Mutating a minibinder against orotate phosphoribosyltransferase

The target is a bacterial orotate phosphoribosyltransferase: MMREQEILQLFREAGAFMEGHFLLTSGLHSPFYIEKFKLLQQPKYVELLAGELIERFSGATPDVVVGPAVGGIILAYEVARQLGIRMAFTERENGKMKFRRDFVLDQNNSVLVVEDVVTTGSSAQEVIDVIEETGAKIIGVGILVDRSGGKIQFKYPFQPLLQMEVKTYSPDECPLCQEHIELQKRGSRNLSANP

The starting minibinder, our first parent, is: RPRRSFSDLIHEADESLTVAQTIILRLAIRRAKRAGAPSEEAVVEEALARLDDLRPMMVGESPAQIREILRRVRAALERLRELVRANQ

All structures and effects on binding described here are computed predictions, not laboratory measurements.

Trial 1. Is binding to the target worse or better with two binder mutations, arginine 31 to asparagine and methionine 57 to tyrosine?

Prediction: Much worse, so the parent stays. Arg31, on the binder's second helix, forms a salt bridge with target Glu47, which the shorter, neutral asparagine hardly reaches. On the third helix, Met57 rests against target Pro43 and Lys44, while tyrosine keeps the Lys44 contact and hydrogen-bonds to Glu47. The lost salt bridge is a plausible cause, but this trial cannot separate the two mutations.

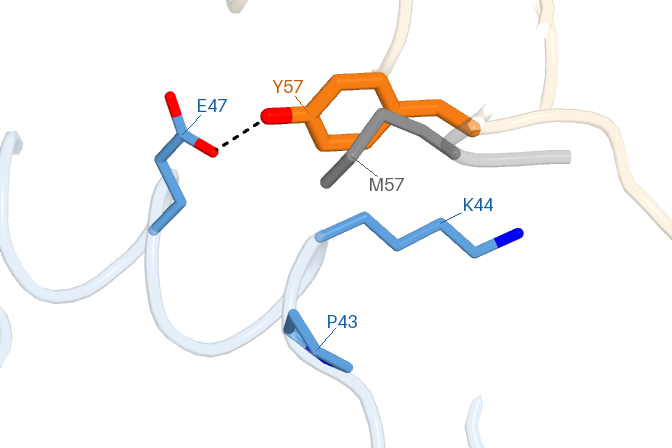
Methionine 57 to tyrosine, with the old side chain in gray, the new one in orange, and target Pro43, Lys44 and Glu47 in blue. Throughout, dashed lines are the polar contacts of just the one model drawn; the description keeps to bonds found in a majority of the models.

Trial 2. Would swapping the parent for a variant with histidine 11 to glutamate and glutamate 61 to tyrosine improve binding?

Prediction: No, it is a setback, and neither mutation is kept. His11, on the binder's first helix, lies against target Arg3 and hydrogen-bonds to Glu6. Glutamate forms a salt bridge with Arg3 but loses the bond to Glu6, whose negative charge it shares. The binder's loop residue 61 goes from no steady contact to merely grazing target Glu13 and Lys44, probably offering little in return.

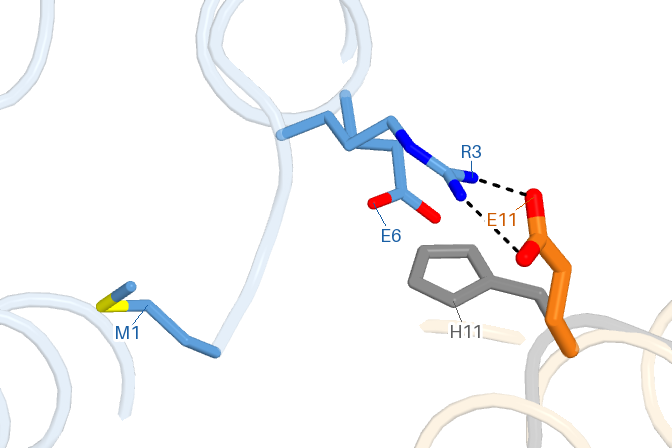
Histidine 11 to glutamate, with target Met1, Arg3 and Glu6.

Trial 3. Is a variant with leucine 27 to arginine and arginine 30 to tyrosine expected to keep, gain or lose binding?

Prediction: Likely to lose a great deal. On the binder's second helix, Leu27 nestles against target Lys44, Glu47 and Leu48, whereas arginine engages only Glu47, with a salt bridge. Binder Arg30 pairs with target Glu52 and Glu55 and bonds to the Gly51 backbone. Tyrosine exchanges those bonds for broader packing and a hydrogen bond to Glu52. Losing leucine's nonpolar contact may be costly, though either mutation could be responsible.

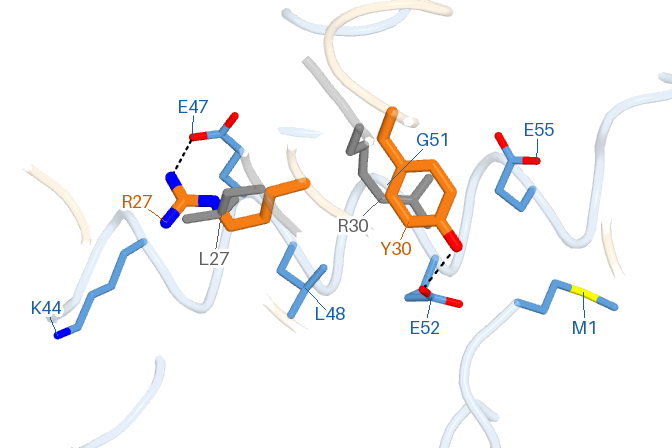
Leucine 27 to arginine and arginine 30 to tyrosine, with target Lys44, Glu47, Leu48, Gly51, Glu52 and Glu55.

Trial 4. If we changed isoleucine 23 to tryptophan, would the binder lose its grip?

Prediction: Yes, its grip would loosen sharply. Ile23, also on the second helix, fits against target Leu10, Lys44 and Tyr45. With tryptophan, the binder cannot be placed reliably on the target. The double ring is probably too bulky for a spot that suits a compact, branched side chain.

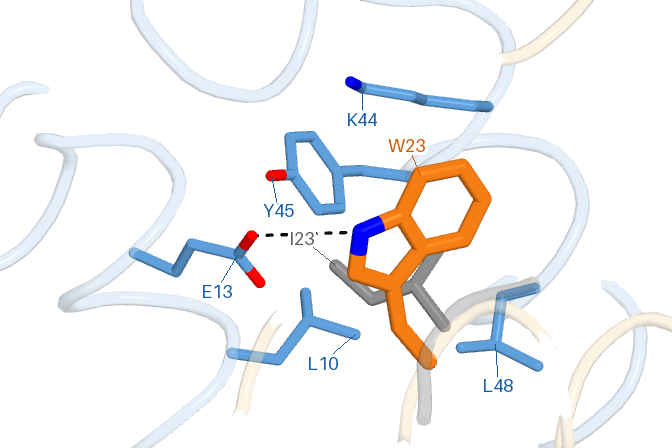
Isoleucine 23 to tryptophan, with target Leu10, Lys44, Tyr45 and Leu48.

Trial 5. What's the verdict on leucine 27 to methionine plus arginine 34 to tryptophan?

Prediction: Unfavourable, with far weaker binding. Further along the second helix, binder Arg34 touches target Gln82 and sits near the like-charged Arg81. Tryptophan removes the binder's charge there but adds bulk, while methionine replaces branched Leu27 with a more flexible chain. The variant's position is uncertain, so no new contacts explain the loss.

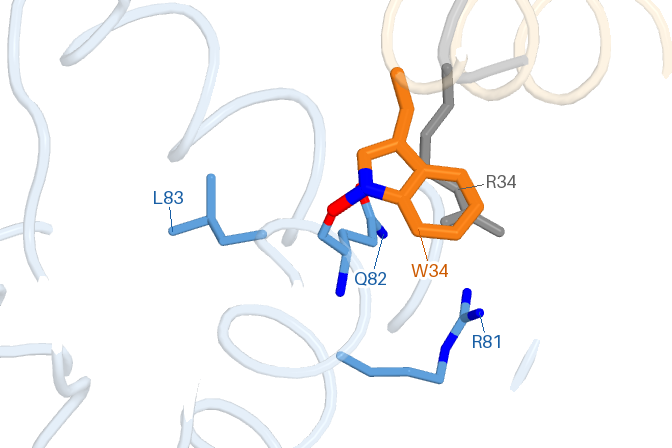
Arginine 34 to tryptophan, with target Arg81, Gln82 and Leu83.

Trial 6. Is serine 7 to glutamine with arginine 34 to lysine affinity-enhancing, affinity-reducing or affinity-neutral?

Prediction: Affinity-reducing. On the binder's first helix, glutamine keeps serine's hydrogen bond to the backbone of target Met1 and adds some packing there. Lysine, like arginine, lies against target Gln82 and near Arg81. These very similar contacts do not account for the decline.

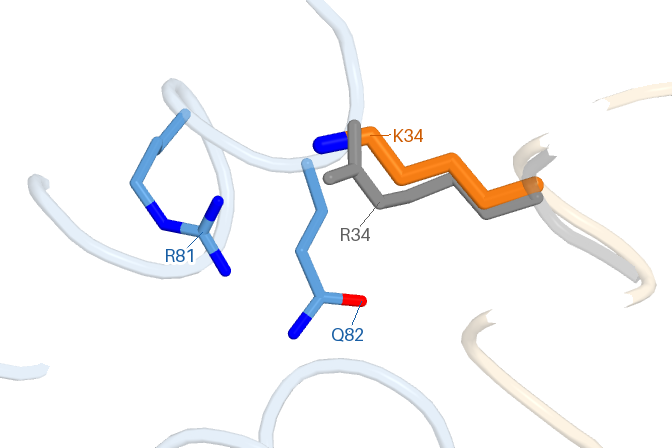
Arginine 34 to lysine, with target Arg81 and Gln82.

Trial 7. Is binding worse or better with arginine 26 to phenylalanine and arginine 30 to lysine?

Prediction: Neither; it is about the same, and the parent stays. At position 26 on the second helix, phenylalanine gives up a salt bridge to target Glu6, keeps contact with Leu48 and adds Met2. Binder Lys30 retains the salt bridges to target Glu52 and Glu55 but loses the Gly51 backbone bond. Binder Lys33 also gains a bridge to target Glu55. The gains and losses appear to cancel.

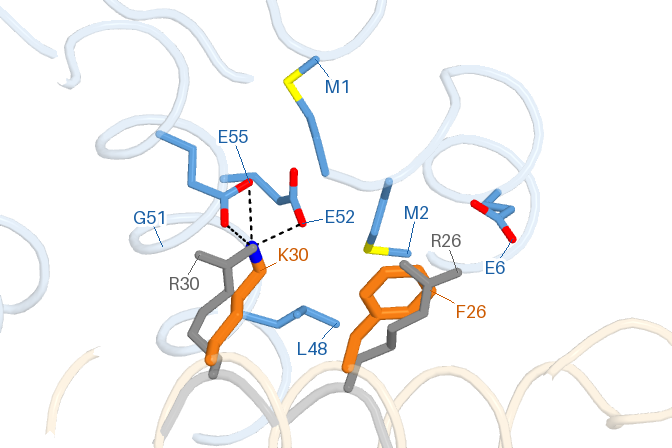
Arginine 26 to phenylalanine and arginine 30 to lysine, with target Met2, Glu6, Leu48, Gly51, Glu52 and Glu55.

Trial 8. Would changing the parent's arginine 31 to glutamate improve binding?

Prediction: No, it is a major setback. The salt bridge to target Glu47 can no longer form, and no dependable binding arrangement emerges. Because this mutation comes alone, it points directly to position 31, where attraction has presumably turned into repulsion.

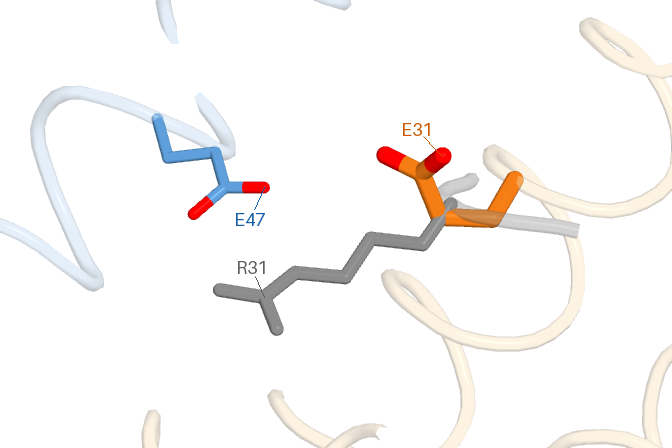
Arginine 31 to glutamate, with target Glu47.

Trial 9. Should we expect aspartate 14 to glycine, together with arginine 31 to glutamate, to keep, gain or lose binding?

Prediction: Likely to lose heavily. Asp14, on the binder's first helix, sits near the similarly negative target Glu6. Glycine removes that charge, though it also tends to destabilise helices. The binder again has no clear placement, and any relief at position 14 fails to offset the charge reversal at 31.

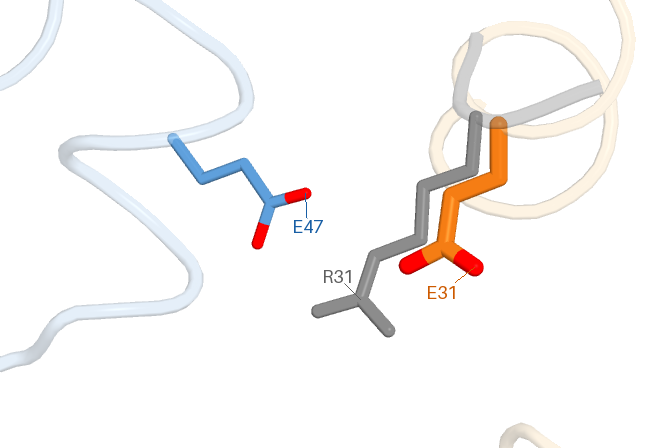
Arginine 31 to glutamate in the double mutant, with target Glu47.

Trial 10. With arginine 31 to proline and arginine 34 to methionine, would the binder lose its grip?

Prediction: Yes, its grip would loosen greatly. Proline cannot replace the salt bridge to target Glu47 and may distort the second helix. The modelled complex is too uncertain to show whether methionine preserves the contact with target Gln82.

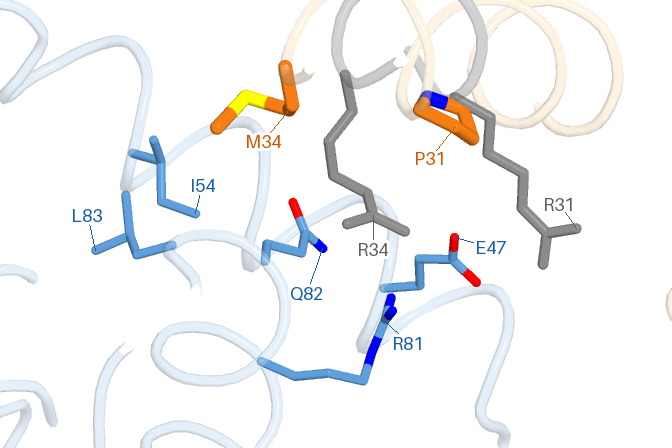
Arginine 31 to proline and arginine 34 to methionine, with target Glu47, Ile54, Arg81 and Gln82.

Trial 11. What's the verdict on arginine 26 to lysine plus arginine 31 to tyrosine?

Prediction: Unfavourable, with much weaker binding. Lysine preserves the salt bridge to target Glu6, although its packing shifts from Leu48 to Met2. Tyrosine offers target Glu47 a hydrogen bond in place of a salt bridge. Every replacement of binder Arg31 so far has fared badly, suggesting that its positive charge matters.

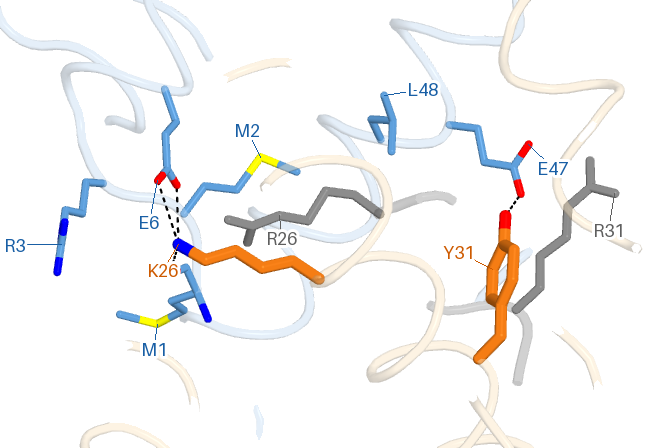
Arginine 26 to lysine and arginine 31 to tyrosine, with target Met2, Glu6, Glu47 and Leu48.

Trial 12. Does leucine 27 to lysine count as affinity-enhancing, affinity-reducing or affinity-neutral?

Prediction: Strongly affinity-reducing, so the starting design is still the parent. Leucine's packing against target Lys44, Glu47 and Leu48 gives way to a complex with no trustworthy geometry. Since the variants containing arginine or methionine here also suffer, this spot may need leucine's shape as well as its nonpolar character.

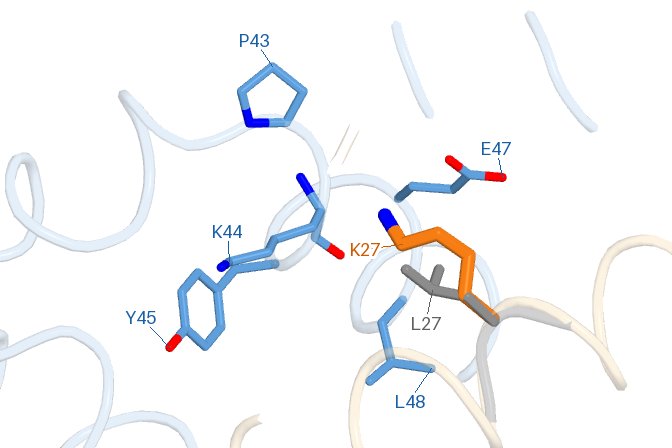
Leucine 27 to lysine, overlaid on the parent's pose, with target Lys44, Glu47 and Leu48.

Trial 13. Is binding worse or better with arginine 30 to methionine?

Prediction: Better, and this variant becomes the parent. Methionine gives up arginine's salt bridges to target Glu52 and Glu55 and its bond to the Gly51 backbone, settling against Glu47, Leu48, Gly51 and Gln82. Meanwhile, binder Lys33 pairs with target Glu55, and binder Arg34 no longer sits close to target Arg81. Charge at position 30 seems dispensable, perhaps because its neighbours adjust.

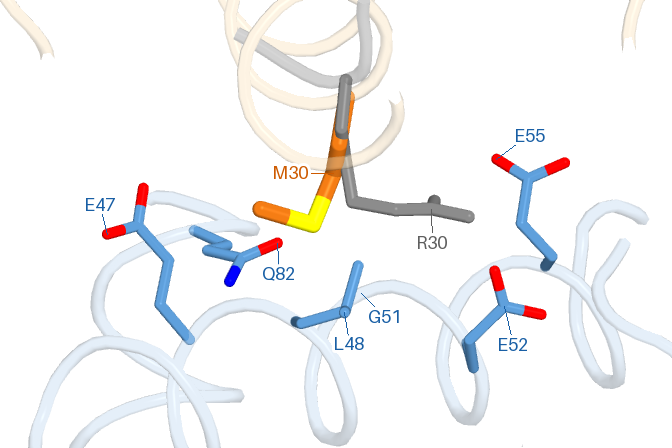
Arginine 30 to methionine, with target Glu47, Leu48, Gly51, Glu52, Glu55 and Gln82.

Trial 14. Would swapping this parent for the methionine 30 to asparagine variant improve binding?

Prediction: Yes, it is an improvement, and asparagine is carried forward. Methionine's packing is replaced by a hydrogen bond to target Gln82. Binder Arg34 loses its hydrogen bonds to target Gln82 and the Gly51 backbone, along with its contact with Ile54. An amide may suit these polar surroundings, but the contacts do not readily explain the gain.

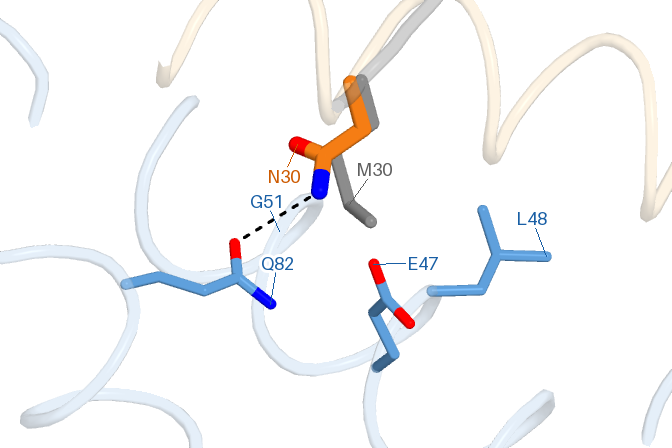
Methionine 30 to asparagine, with target Glu47, Leu48, Gly51 and Gln82.

Trial 15. Is a variant with asparagine 30 to glutamine and methionine 57 to tyrosine expected to keep, gain or lose binding?

Prediction: Likely to gain, and both mutations are kept. The longer glutamine trades the bond to target Gln82 for hydrogen bonds to Glu52 and the Leu48 backbone, and lies against Leu48 and Gly51. Where binder Met57 touches only target Lys44, tyrosine spans Pro43, Lys44 and Glu47 and hydrogen-bonds to Glu47. Neither mutation can take sole credit, but tyrosine's presence here suggests that losing binder Arg31 is the main problem in trial 1.

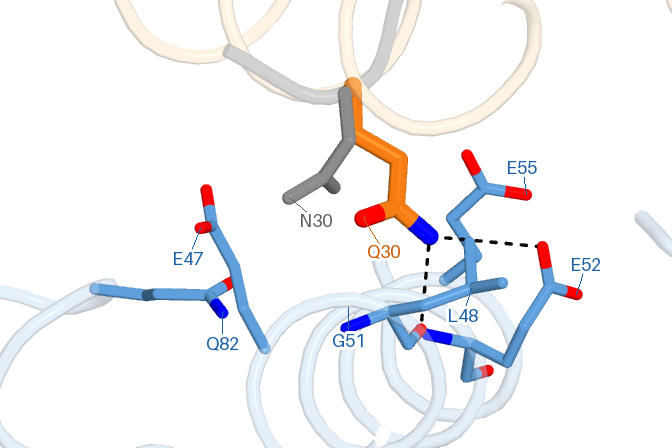
Asparagine 30 to glutamine, with target Leu48, Gly51, Glu52 and Gln82.

The best design overall carries arginine 30 to glutamine and methionine 57 to tyrosine. It is predicted to bind far better than the starting design, with a confidently modelled interface.

Its sequence is: RPRRSFSDLIHEADESLTVAQTIILRLAIQRAKRAGAPSEEAVVEEALARLDDLRPYMVGESPAQIREILRRVRAALERLRELVRANQ

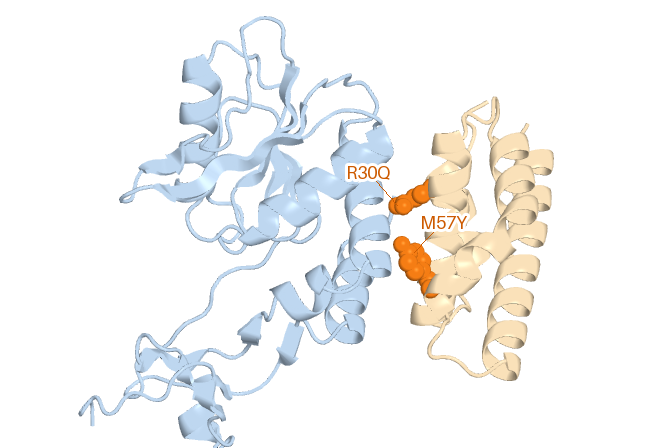
The final complex, with the target in pale blue, the binder in pale orange, and the changed binder side chains, Gln30 and Tyr57, as orange spheres.

The predictions favour an interface built on the binder's second helix. They prefer compact, branched hydrophobic residues at positions 23 and 27, with Ile23 against target Leu10, Tyr45 and Leu48, and Leu27 against target Glu47 and Leu48. They also favour keeping Arg31 paired with target Glu47. Position 30 has room for change: uncharged methionine and asparagine both outperform arginine, and glutamine does best in combination with Tyr57, whose ring and hydroxyl engage the target around Pro43, Lys44 and Glu47.

Around that core, the best model places binder Ser7, His11 and Arg26 at the target's N-terminal end, Lys33 beside target Glu55, and Arg34 beside target Gln82, though none of these positions is tested alone. The predictions argue most clearly against a bulky ring at 23, a positive charge at 27, and giving up the positive charge at 31.